# Changing an antibody Fv against the cation-independent mannose-6-phosphate receptor

The target is a domain of the bovine cation-independent mannose-6-phosphate receptor (UniProt P08169): LLCGVSDGKQRFDLSALARHSELEQNWEAVDGSQREAEKKHFFINICHRVLQTGQARGCPEDAAVCAVDKNGSKNLGRFISSPTREKGNIQLSYSDGDECGGGQKIITNITLMCKPGDLESAPVLTTSRADGCFYEFEWRTAAACVL

The starting Fv is: VH: QVQLVQSGAEVKKPGASVKVSCKAFGYTFTDYYLHWVRQAPGQGLEWVGWINPNSGRTNYAQKFKGRVTMTRDTSISTAYMELSRLRSDDTAVYYCAREEGYSYGFFDYWGQGTMVTVSS VL: DIQMTQSPSSVSASVGDRVTIACRASQSISSYLNWYQQRPGKAPQLLIYAASSLQSGVPSRFSGSGSGTDFTLTINSLQPEDFATYYCQQSYRFPYTFGGGTKLEIK

Here is the predicted structure of the unmutated complex.
């Protein structure tokens, strides 16, 4: 697996966003459309499983994105595919998450968009499908810029 | 009022098994993880593991894997911990404790404890 | 596993005294540190969570401080009911681990 993509002319490397050490923190997003007590918290890593520390300590071992709420934690997808180019942006598709009905497993897509000079931005939840089987985040970051 | 009520004391011989129950009152049983913590006489506290009552998933401390099984029956709001192949050093008070969901991992309510004595 | 070292293992004090109890983690645990009181023959009871947050119903003479690896429980103006054993517990990652305890005895 690679933490980058090349289209023959341009090269991209997302590894600056990867968190490997307990001294670091997972990236985090919150579904702010819900009451505080029912809010779903998302813990996200790039090209790596989430760190099982703090509020993410109970996340499934292989999750690259993990949702946590009052009912526990869920695997929202694993890092088992390399990033791809999608219409001028970079897409990470984390798949093979927890079961979500009808034999389906949860998939999470993260669309990373170049924003020069900003490595400390955060992913934003843009889609949470009603069946619980698909999530989408957008992330404007310098890490998504061409090398 | 939140309350956790445990089954009574048990005396067992080495090699036997024990199953301790913990019945929850006053809250939605499936909304909170339930942990088991033990305390040998005159000693400190030792974490055994947790069960998520909603899903039935468990996590055990390494030293108990293979000997402990945590289960629950959501219809009666009751959790169980079974410890097999008992040894004398399993003699302890076993507590169930409720953890606040995804918060800071603290045990806000504890059962009264169940003494398990393992002797020849 | 994260080791929690508590000191002192016991302390002798009088009603009205101020007592501090230290807890050190073998690695940073941020503020994921909780304090419990246990009276003889009873289950532990939560005093402080998240290093410094006082649990509902716990007297204000109890306070907690610290972050990272070093934490302190302080009891101001000891009362007779405060003579018990105190435990810290980290919840930063599994397995949860406890300090060895501090027995607070009347002088």
């Amino acid at each position: 697996l690679l933490c980058g993509v090349s289209d023959g002319k341009q090269r991209f490397d997302l590894s600056a966003l990867a968190r490997h050490s307990e001294l670091e923190q997972n990236w985090e997003a919150v579904d702010g459309s819900q009451r505080e007590a029912e809010k779903k918290h998302f813990f996200i890593n790039i090209c790596h499983r989430v760190l099982q520390t703090g509020q993410a300590r109970g996340c499934p071992e292989d999750a690259a994105v993990c949702a946590v709420d009052k009912n526990g934690s869920k695997n929202l997808g694993r890092f088992i595919s390399s990033p791809t180019r999608e219409k001028g942006n970079i897409q990470l598709s984390y798949s093979d998450g927890d079961e979500c009905g009808g034999g389906q497993k949860i998939i999470t897509n993260i669309t990373l968009m170049c924003k020069p000079g900003d490595l400390e931005s955060a992913p934003v939840l843009t889609t949470s499908r009603a069946d619980g089987c698909f999530y989408e985040f957008e992330w404007r970051t310098a890490a998504a810029c061409v090398l | 009022q939140v309350q956790l009520v445990q089954s009574g004391a048990e005396v067992k011989k080495p090699g036997a098994s024990v199953k301790v129950s913990c019945k929850a009152f006053g809250y939605t049983f499936t909304d909170y993880y339930l942990h088991w913590v033990r305390q040998a006489p005159g000693q400190g506290l030792e974490w055994v593991g947790w069960i998520n009552p909603n899903s039935g998933r468990t996590n055990y401390a390494q030293k108990f894997k293979g000997r402990v099984t945590m289960t629950r029956d959501t219809s009666i709001s009751t959790a169980y911990m079974e410890l097999s192949r008992l040894r004398s050093d399993d003699t302890a008070v076993y507590y169930c404790a409720r953890e606040e969901g995804y918060s800071y991992g603290f045990f806000d309510y504890w059962g009264q404890g169940t003494m398990v004595t393992v002797s020849s | 596993d994260i080791q929690m070292t508590q000191s002192p293992s016991s302390v002798s004090a009088s009603v009205g005294d101020r007592v501090t109890i230290a807890c050190r983690a073998s690695q940073s645990i941020s503020s994921y540190l909780n304090w419990y009181q246990q009276r003889p023959g009873k289950a532990p009871q939560l005093l402080i969570y998240a290093a410094s947050s006082l649990q509902s119903g716990v007297p204000s003479r109890f306070s907690g401080s610290g972050s990272g690896t070093d934490f302190t429980l302080t009891i101001n103006s000891l009362q007779p009911e405060d003579f018990a054993t105190y435990y810290c517990q980290q919840s930063y990652r599994f397995p949860y681990t406890f300090g060895g305890g501090t027995k607070l005895e009347i002088k």

Binder residues carry H: or L: for the heavy or light chain, and unprefixed residues belong to the target. Numbering is sequential along each chain, without an antibody scheme. All structures and effects here come from computation, not experiment.

The site is mostly loops. In the starting model, target R57 forms a salt bridge with H:E99, hydrogen-bonds to L:Y96 and the backbones of L:S91 and H:S103, and rests against L:F94. The light chain also covers E22 and T53 to Q55, while the heavy chain reaches V68, N71 and G72. Each round modifies the current lead, initially this starting design.

Round 1. In H:R57→G + H:E99→D, the CDR-H2 arginine has no stable partner beforehand, while the CDR-H3 glutamate pairs with target R57. As modelled, the combination appears to impair binding severely, and it is dropped. No reliable pose emerges. Aspartate keeps the charge but is one methylene shorter, so it may fall short of R57, though the two changes cannot be separated.

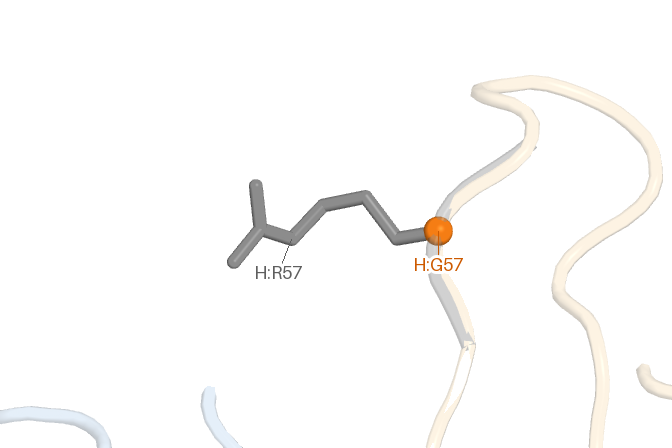
H:R57→G is shown with the old binder overlaid on the new pose, old side chain gray and new orange, and no target residue (blue in close-ups) near enough to draw. Only one of the repeated predictions is pictured each time, with dashes for its possible hydrogen bonds; some don't hold up in repeat predictions, and the text doesn't count them.

Round 2. H:R57→G + H:E99→D + L:F94→I repeats that pair and replaces the CDR-L3 ring lying against target R57. Predicted affinity is badly compromised, and the lead stands. Again the binder has no dependable placement, so the isoleucine cannot be judged.

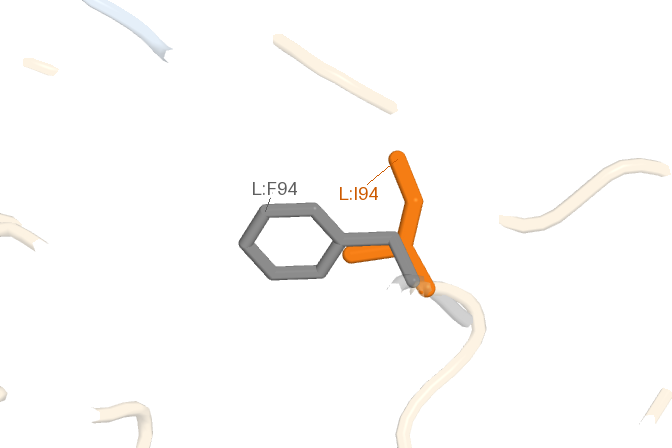
L:F94→I is shown with the old binder overlaid on the new pose and no target residue within drawing range.

Round 3. H:R57→G + H:N59→Y + L:S30→R alters three residues in CDR-H2 and CDR-L1, none with a persistent target contact. Modelled in complex, the variant is seemingly a far weaker binder and is discarded. Its pose is uncertain, and the original contacts do not explain the loss.

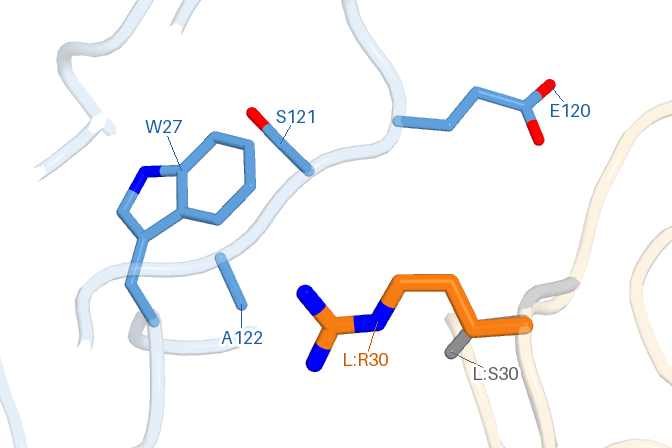
L:S30→R is shown near W27, E120, S121 and A122, with the old binder overlaid on the new pose.

Round 4. H:N59→R lengthens a CDR-H2 side chain that has no regular partner. The prediction is that this may leave the binder about as potent as the current lead, so it is not kept. The arginine only grazes Q52, R57 and C59. Elsewhere, H:R57 gains a salt bridge to D98 while L:Y92 and L:R93 lose contacts with E22, perhaps an even trade.

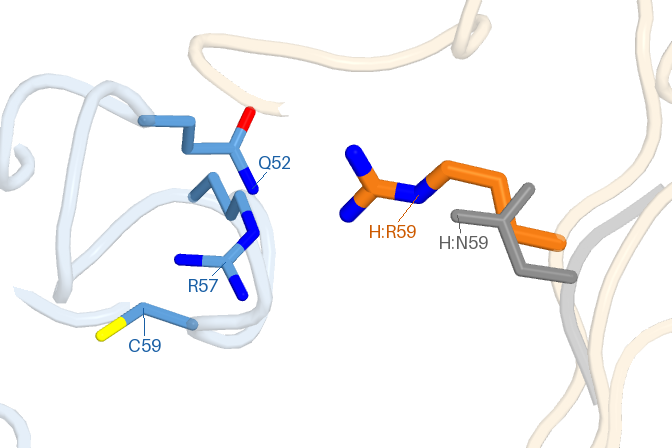
H:N59→R is shown with target Q52, R57 and C59.

Round 5. H:R57→G + H:E99→D + L:F94→W combines the first pair with a larger ring where phenylalanine meets target R57. In the model, this appears to impair binding greatly, and the lead is unchanged. No trustworthy pose results. Neither isoleucine nor tryptophan rescues the pair, suggesting that the trouble lies in the shared changes.

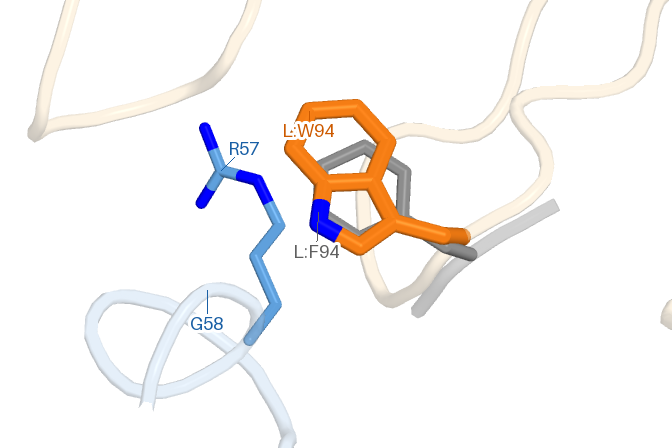
L:F94→W is shown with target R57 and G58.

Round 6. H:R57→G + H:G101→W changes two residues without lasting contacts, the second in CDR-H3. Predicted affinity is improved, and this becomes the current lead. H:W101 lies against H41, V68, D69 and K70, and new hydrogen bonds form elsewhere to N71 and Q55. H:G57 still has no stable partner. The indole plausibly helps by covering unused surface, although it is not tested alone. Evidently glycine at H:57 can be tolerated.

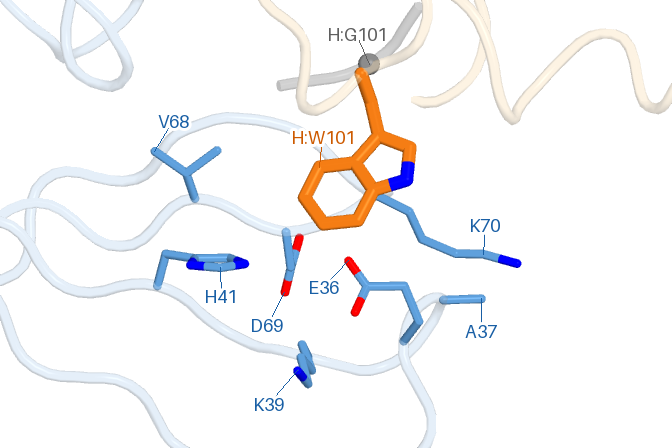
H:G101→W is shown with E36, A37, K39, H41, V68, D69 and K70.

Round 7. H:E99→D + H:W101→Y + L:F94→I changes two partners of target R57 and the indole covering H41 and V68 to K70. The modelled variant is seemingly a much weaker binder and is set aside. It has no convincing pose. Every variant carrying H:D99 has fared this way, which points to the shortened acid without isolating it.

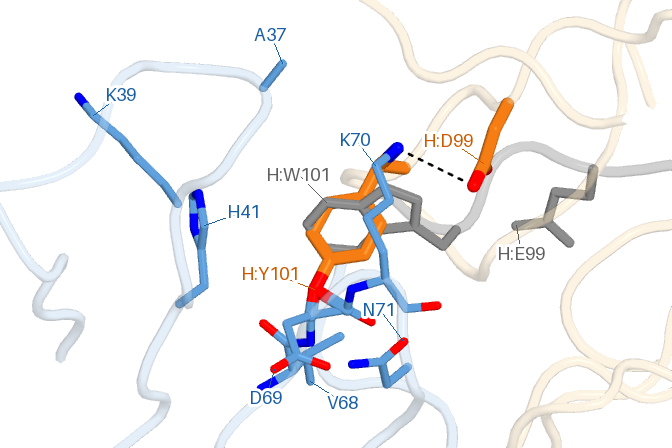
H:W101→Y + H:E99→D is shown with A37, K39, H41, V68, D69, K70 and N71.

Round 8. H:E100→P + L:S28→Y replaces an unengaged CDR-H3 glutamate and a CDR-L1 serine that brushes L23. The pair is expected to leave potency about equal, so the lead stays. The tyrosine settles against E22 and L23, while the proline finds no partner. Hydrogen bonds to the K70 backbone appear, but losses, including the bond from L:Q27 to E22, may offset them.

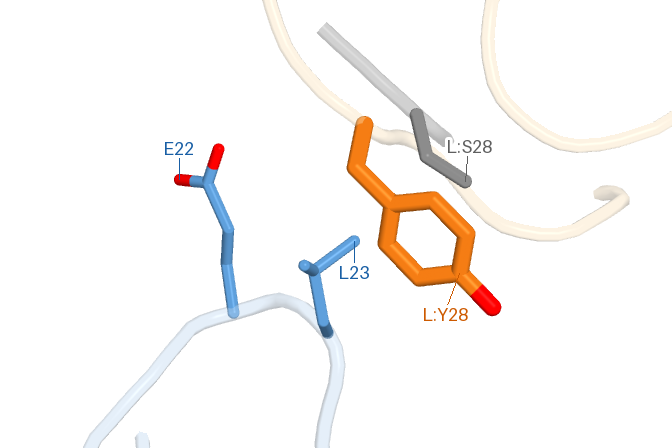
L:S28→Y is shown with E22 and L23.

Round 9. L:Y92→H replaces a CDR-L3 residue that covers T53 and G54 and hydrogen-bonds to the backbones of E22 and G54. As modelled, it appears to leave binding essentially unaffected, and it is not adopted. Histidine keeps the T53 contact and the main-chain bond to G54, which may be what matters most here. The neighbouring salt bridge from L:R93 to E22 is lost.

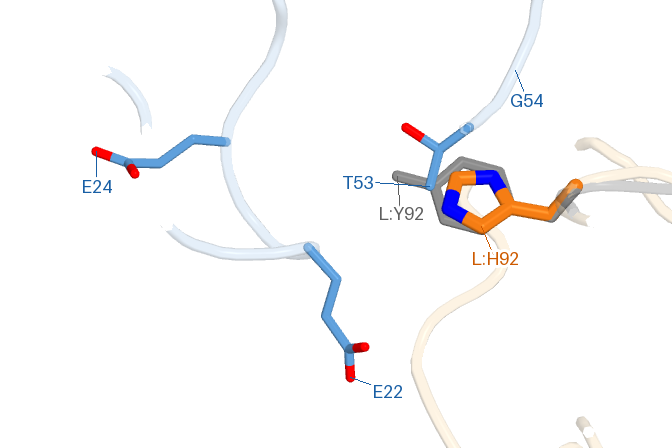
L:Y92→H is shown with E22, E24, T53 and G54.

Round 10. L:F94→I, now alone, removes the ring against target R57. Predicted affinity is about unaltered, and the lead holds. Isoleucine only skims R57, while H:W50 gains contact with G58. An aromatic ring seems dispensable here, so this change alone is unlikely to explain round 7.

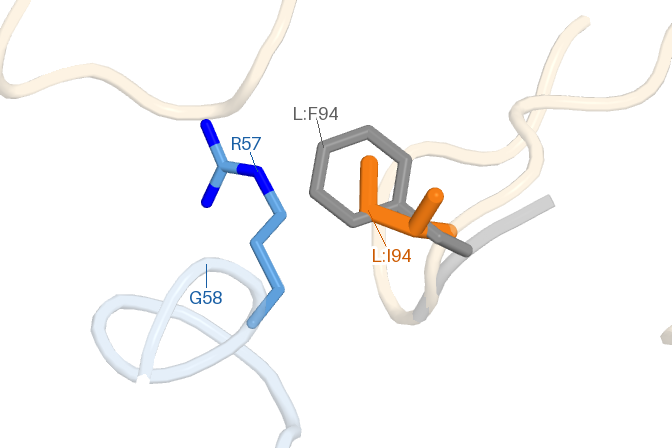
L:F94→I is shown with target R57 and G58.

Round 11. L:Y92→W + L:R93→K + L:F94→I rewrites the stretch that covers T53 and G54, pairs with E22 and leans on R57. Modelled with the target, the variant is seemingly a stronger binder, and all three changes enter the lead. L:W92 retains the packing and the G54 backbone bond, L:K93 keeps the salt bridge while lying against E22 and T53, and L:I94 contacts R57. Since isoleucine alone was neutral, the gain probably involves a closer fit at L:92, L:93 or both.

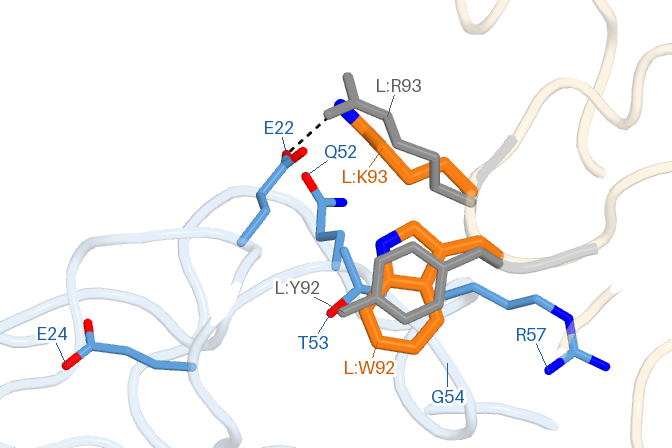
L:Y92→W + L:R93→K is shown with target E22, E24, Q52, T53, G54 and R57.

Round 12. H:N59→R + L:S28→Y revisits the unengaged asparagine and the serine at the edge of L23. Computed potency is about equal to that of the current lead, which stays. The arginine now rests on G58 and hydrogen-bonds to the G58 and C59 backbones, and the tyrosine meets L23. L:Q27 again loses its bond to E22, possibly cancelling the benefit.

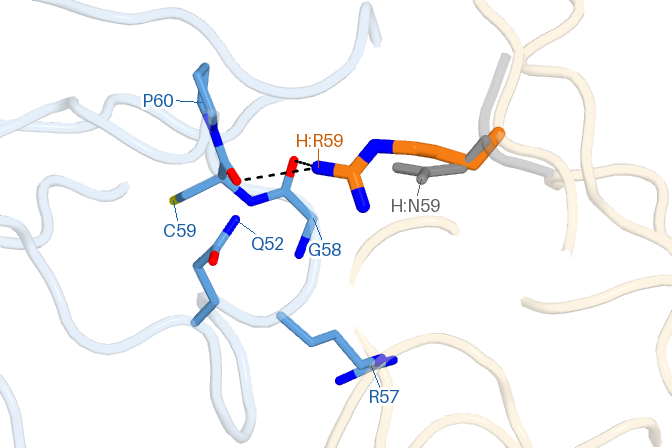
H:N59→R is shown with target Q52, R57, G58, C59 and P60.

Round 13. H:D31→E + L:Y32→S extends a CDR-H1 acid that just reaches K70 and trims a CDR-L1 tyrosine that covers G54 and hydrogen-bonds to Q55. In the model, this appears to impair binding sharply, and it is rejected. H:E31 gains a salt bridge to K70, but L:S32 loses hold of the target, and several CDR-H2 contacts go too. Losing the ring is the likelier cause, since glycine exposes a flat backbone surface that suits aromatic packing.

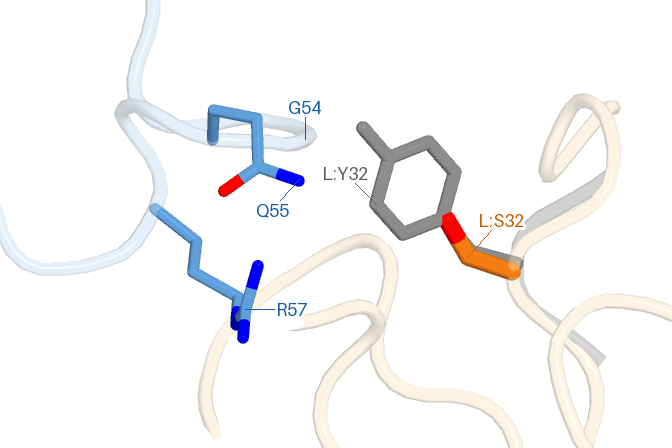
L:Y32→S is shown with target G54, Q55 and R57.

Round 14. H:N59→R + H:E100→P + L:S28→Y changes two residues without stable partners and the serine grazing L23. Predicted affinity is slightly improved, and the trio joins the lead. The arginine and tyrosine repeat their round 12 contacts, and H:Y102 takes over V68 from H:W101. Only the proline distinguishes this from round 12. It makes no lasting contact and may stiffen CDR-H3, a small effect that seems to depend on context, given round 8.

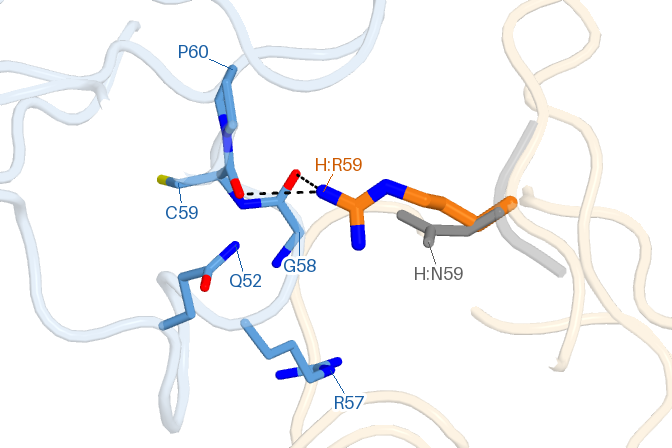
H:N59→R is shown beside target Q52, R57, G58, C59 and P60.

Round 15. L:K93→N replaces the lysine that pairs with E22 and lies against T53. The modelled variant is seemingly a weaker binder, so lysine stays. Asparagine only brushes E22, Q52 and R57, and H:R59 loses part of its hold on G58 and C59. A short, neutral amide probably supplies neither the reach nor the charge that suits E22.

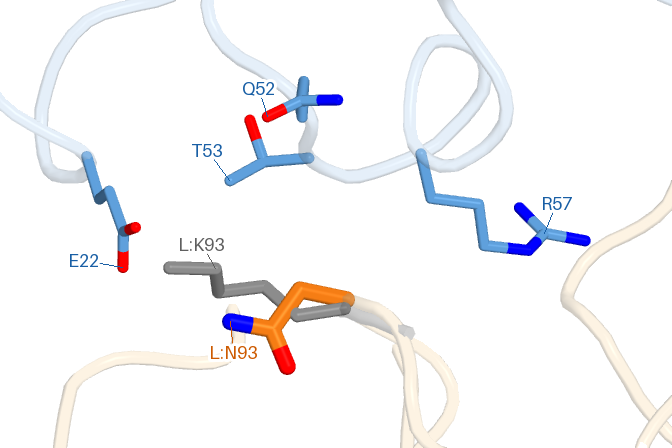
L:K93→N is shown with target E22, Q52, T53 and R57.

The best design overall is that of round 14, predicted to bind far better than the start. It carries H:R57→G + H:N59→R + H:E100→P + H:G101→W + L:S28→Y + L:Y92→W + L:R93→K + L:F94→I, and its interface is modelled with confidence.

Its sequence is: VH: QVQLVQSGAEVKKPGASVKVSCKAFGYTFTDYYLHWVRQAPGQGLEWVGWINPNSGGTRYAQKFKGRVTMTRDTSISTAYMELSRLRSDDTAVYYCAREPWYSYGFFDYWGQGTMVTVSS VL: DIQMTQSPSSVSASVGDRVTIACRASQYISSYLNWYQQRPGKAPQLLIYAASSLQSGVPSRFSGSGSGTDFTLTINSLQPEDFATYYCQQSWKIPYTFGGGTKLEIK

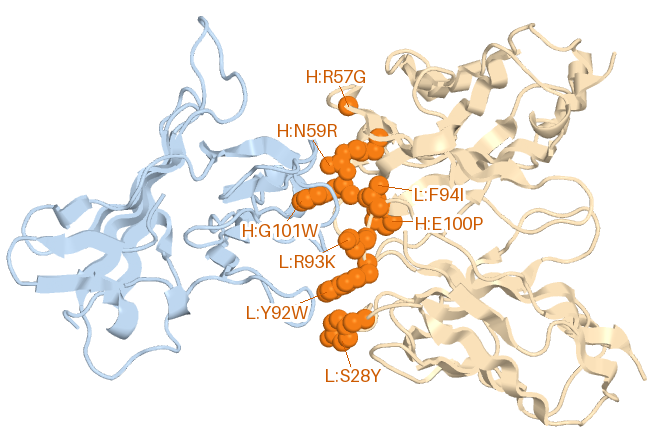
The final complex is shown with the target pale blue, the binder pale orange and side chains that differ from the start as orange spheres.

The predictions favor a binder that surrounds target R57, with glutamate at H:99, tyrosine at L:96, backbone bonds from L:S91 and H:S103, and phenylalanine or isoleucine at L:94. Over T53 to Q55 they favor rings, with tyrosine at L:32 and more latitude at L:92, alongside a long, positive side chain at L:93 for E22. Across the site, they favor tryptophan at H:101 against H41, D69 and K70, with small polar CDR-H2 residues bonding to the K70 and N71 backbones. H:R59, H:P100 and L:Y28 add a little together.

They argue against a short neutral residue at L:93 and, from combined changes only, against shortening H:E99, removing the L:Y32 ring, or making H:R57→G + H:N59→Y + L:S30→R. Extra contacts at the rim often leave predicted binding unchanged, so preserving the central ones comes first.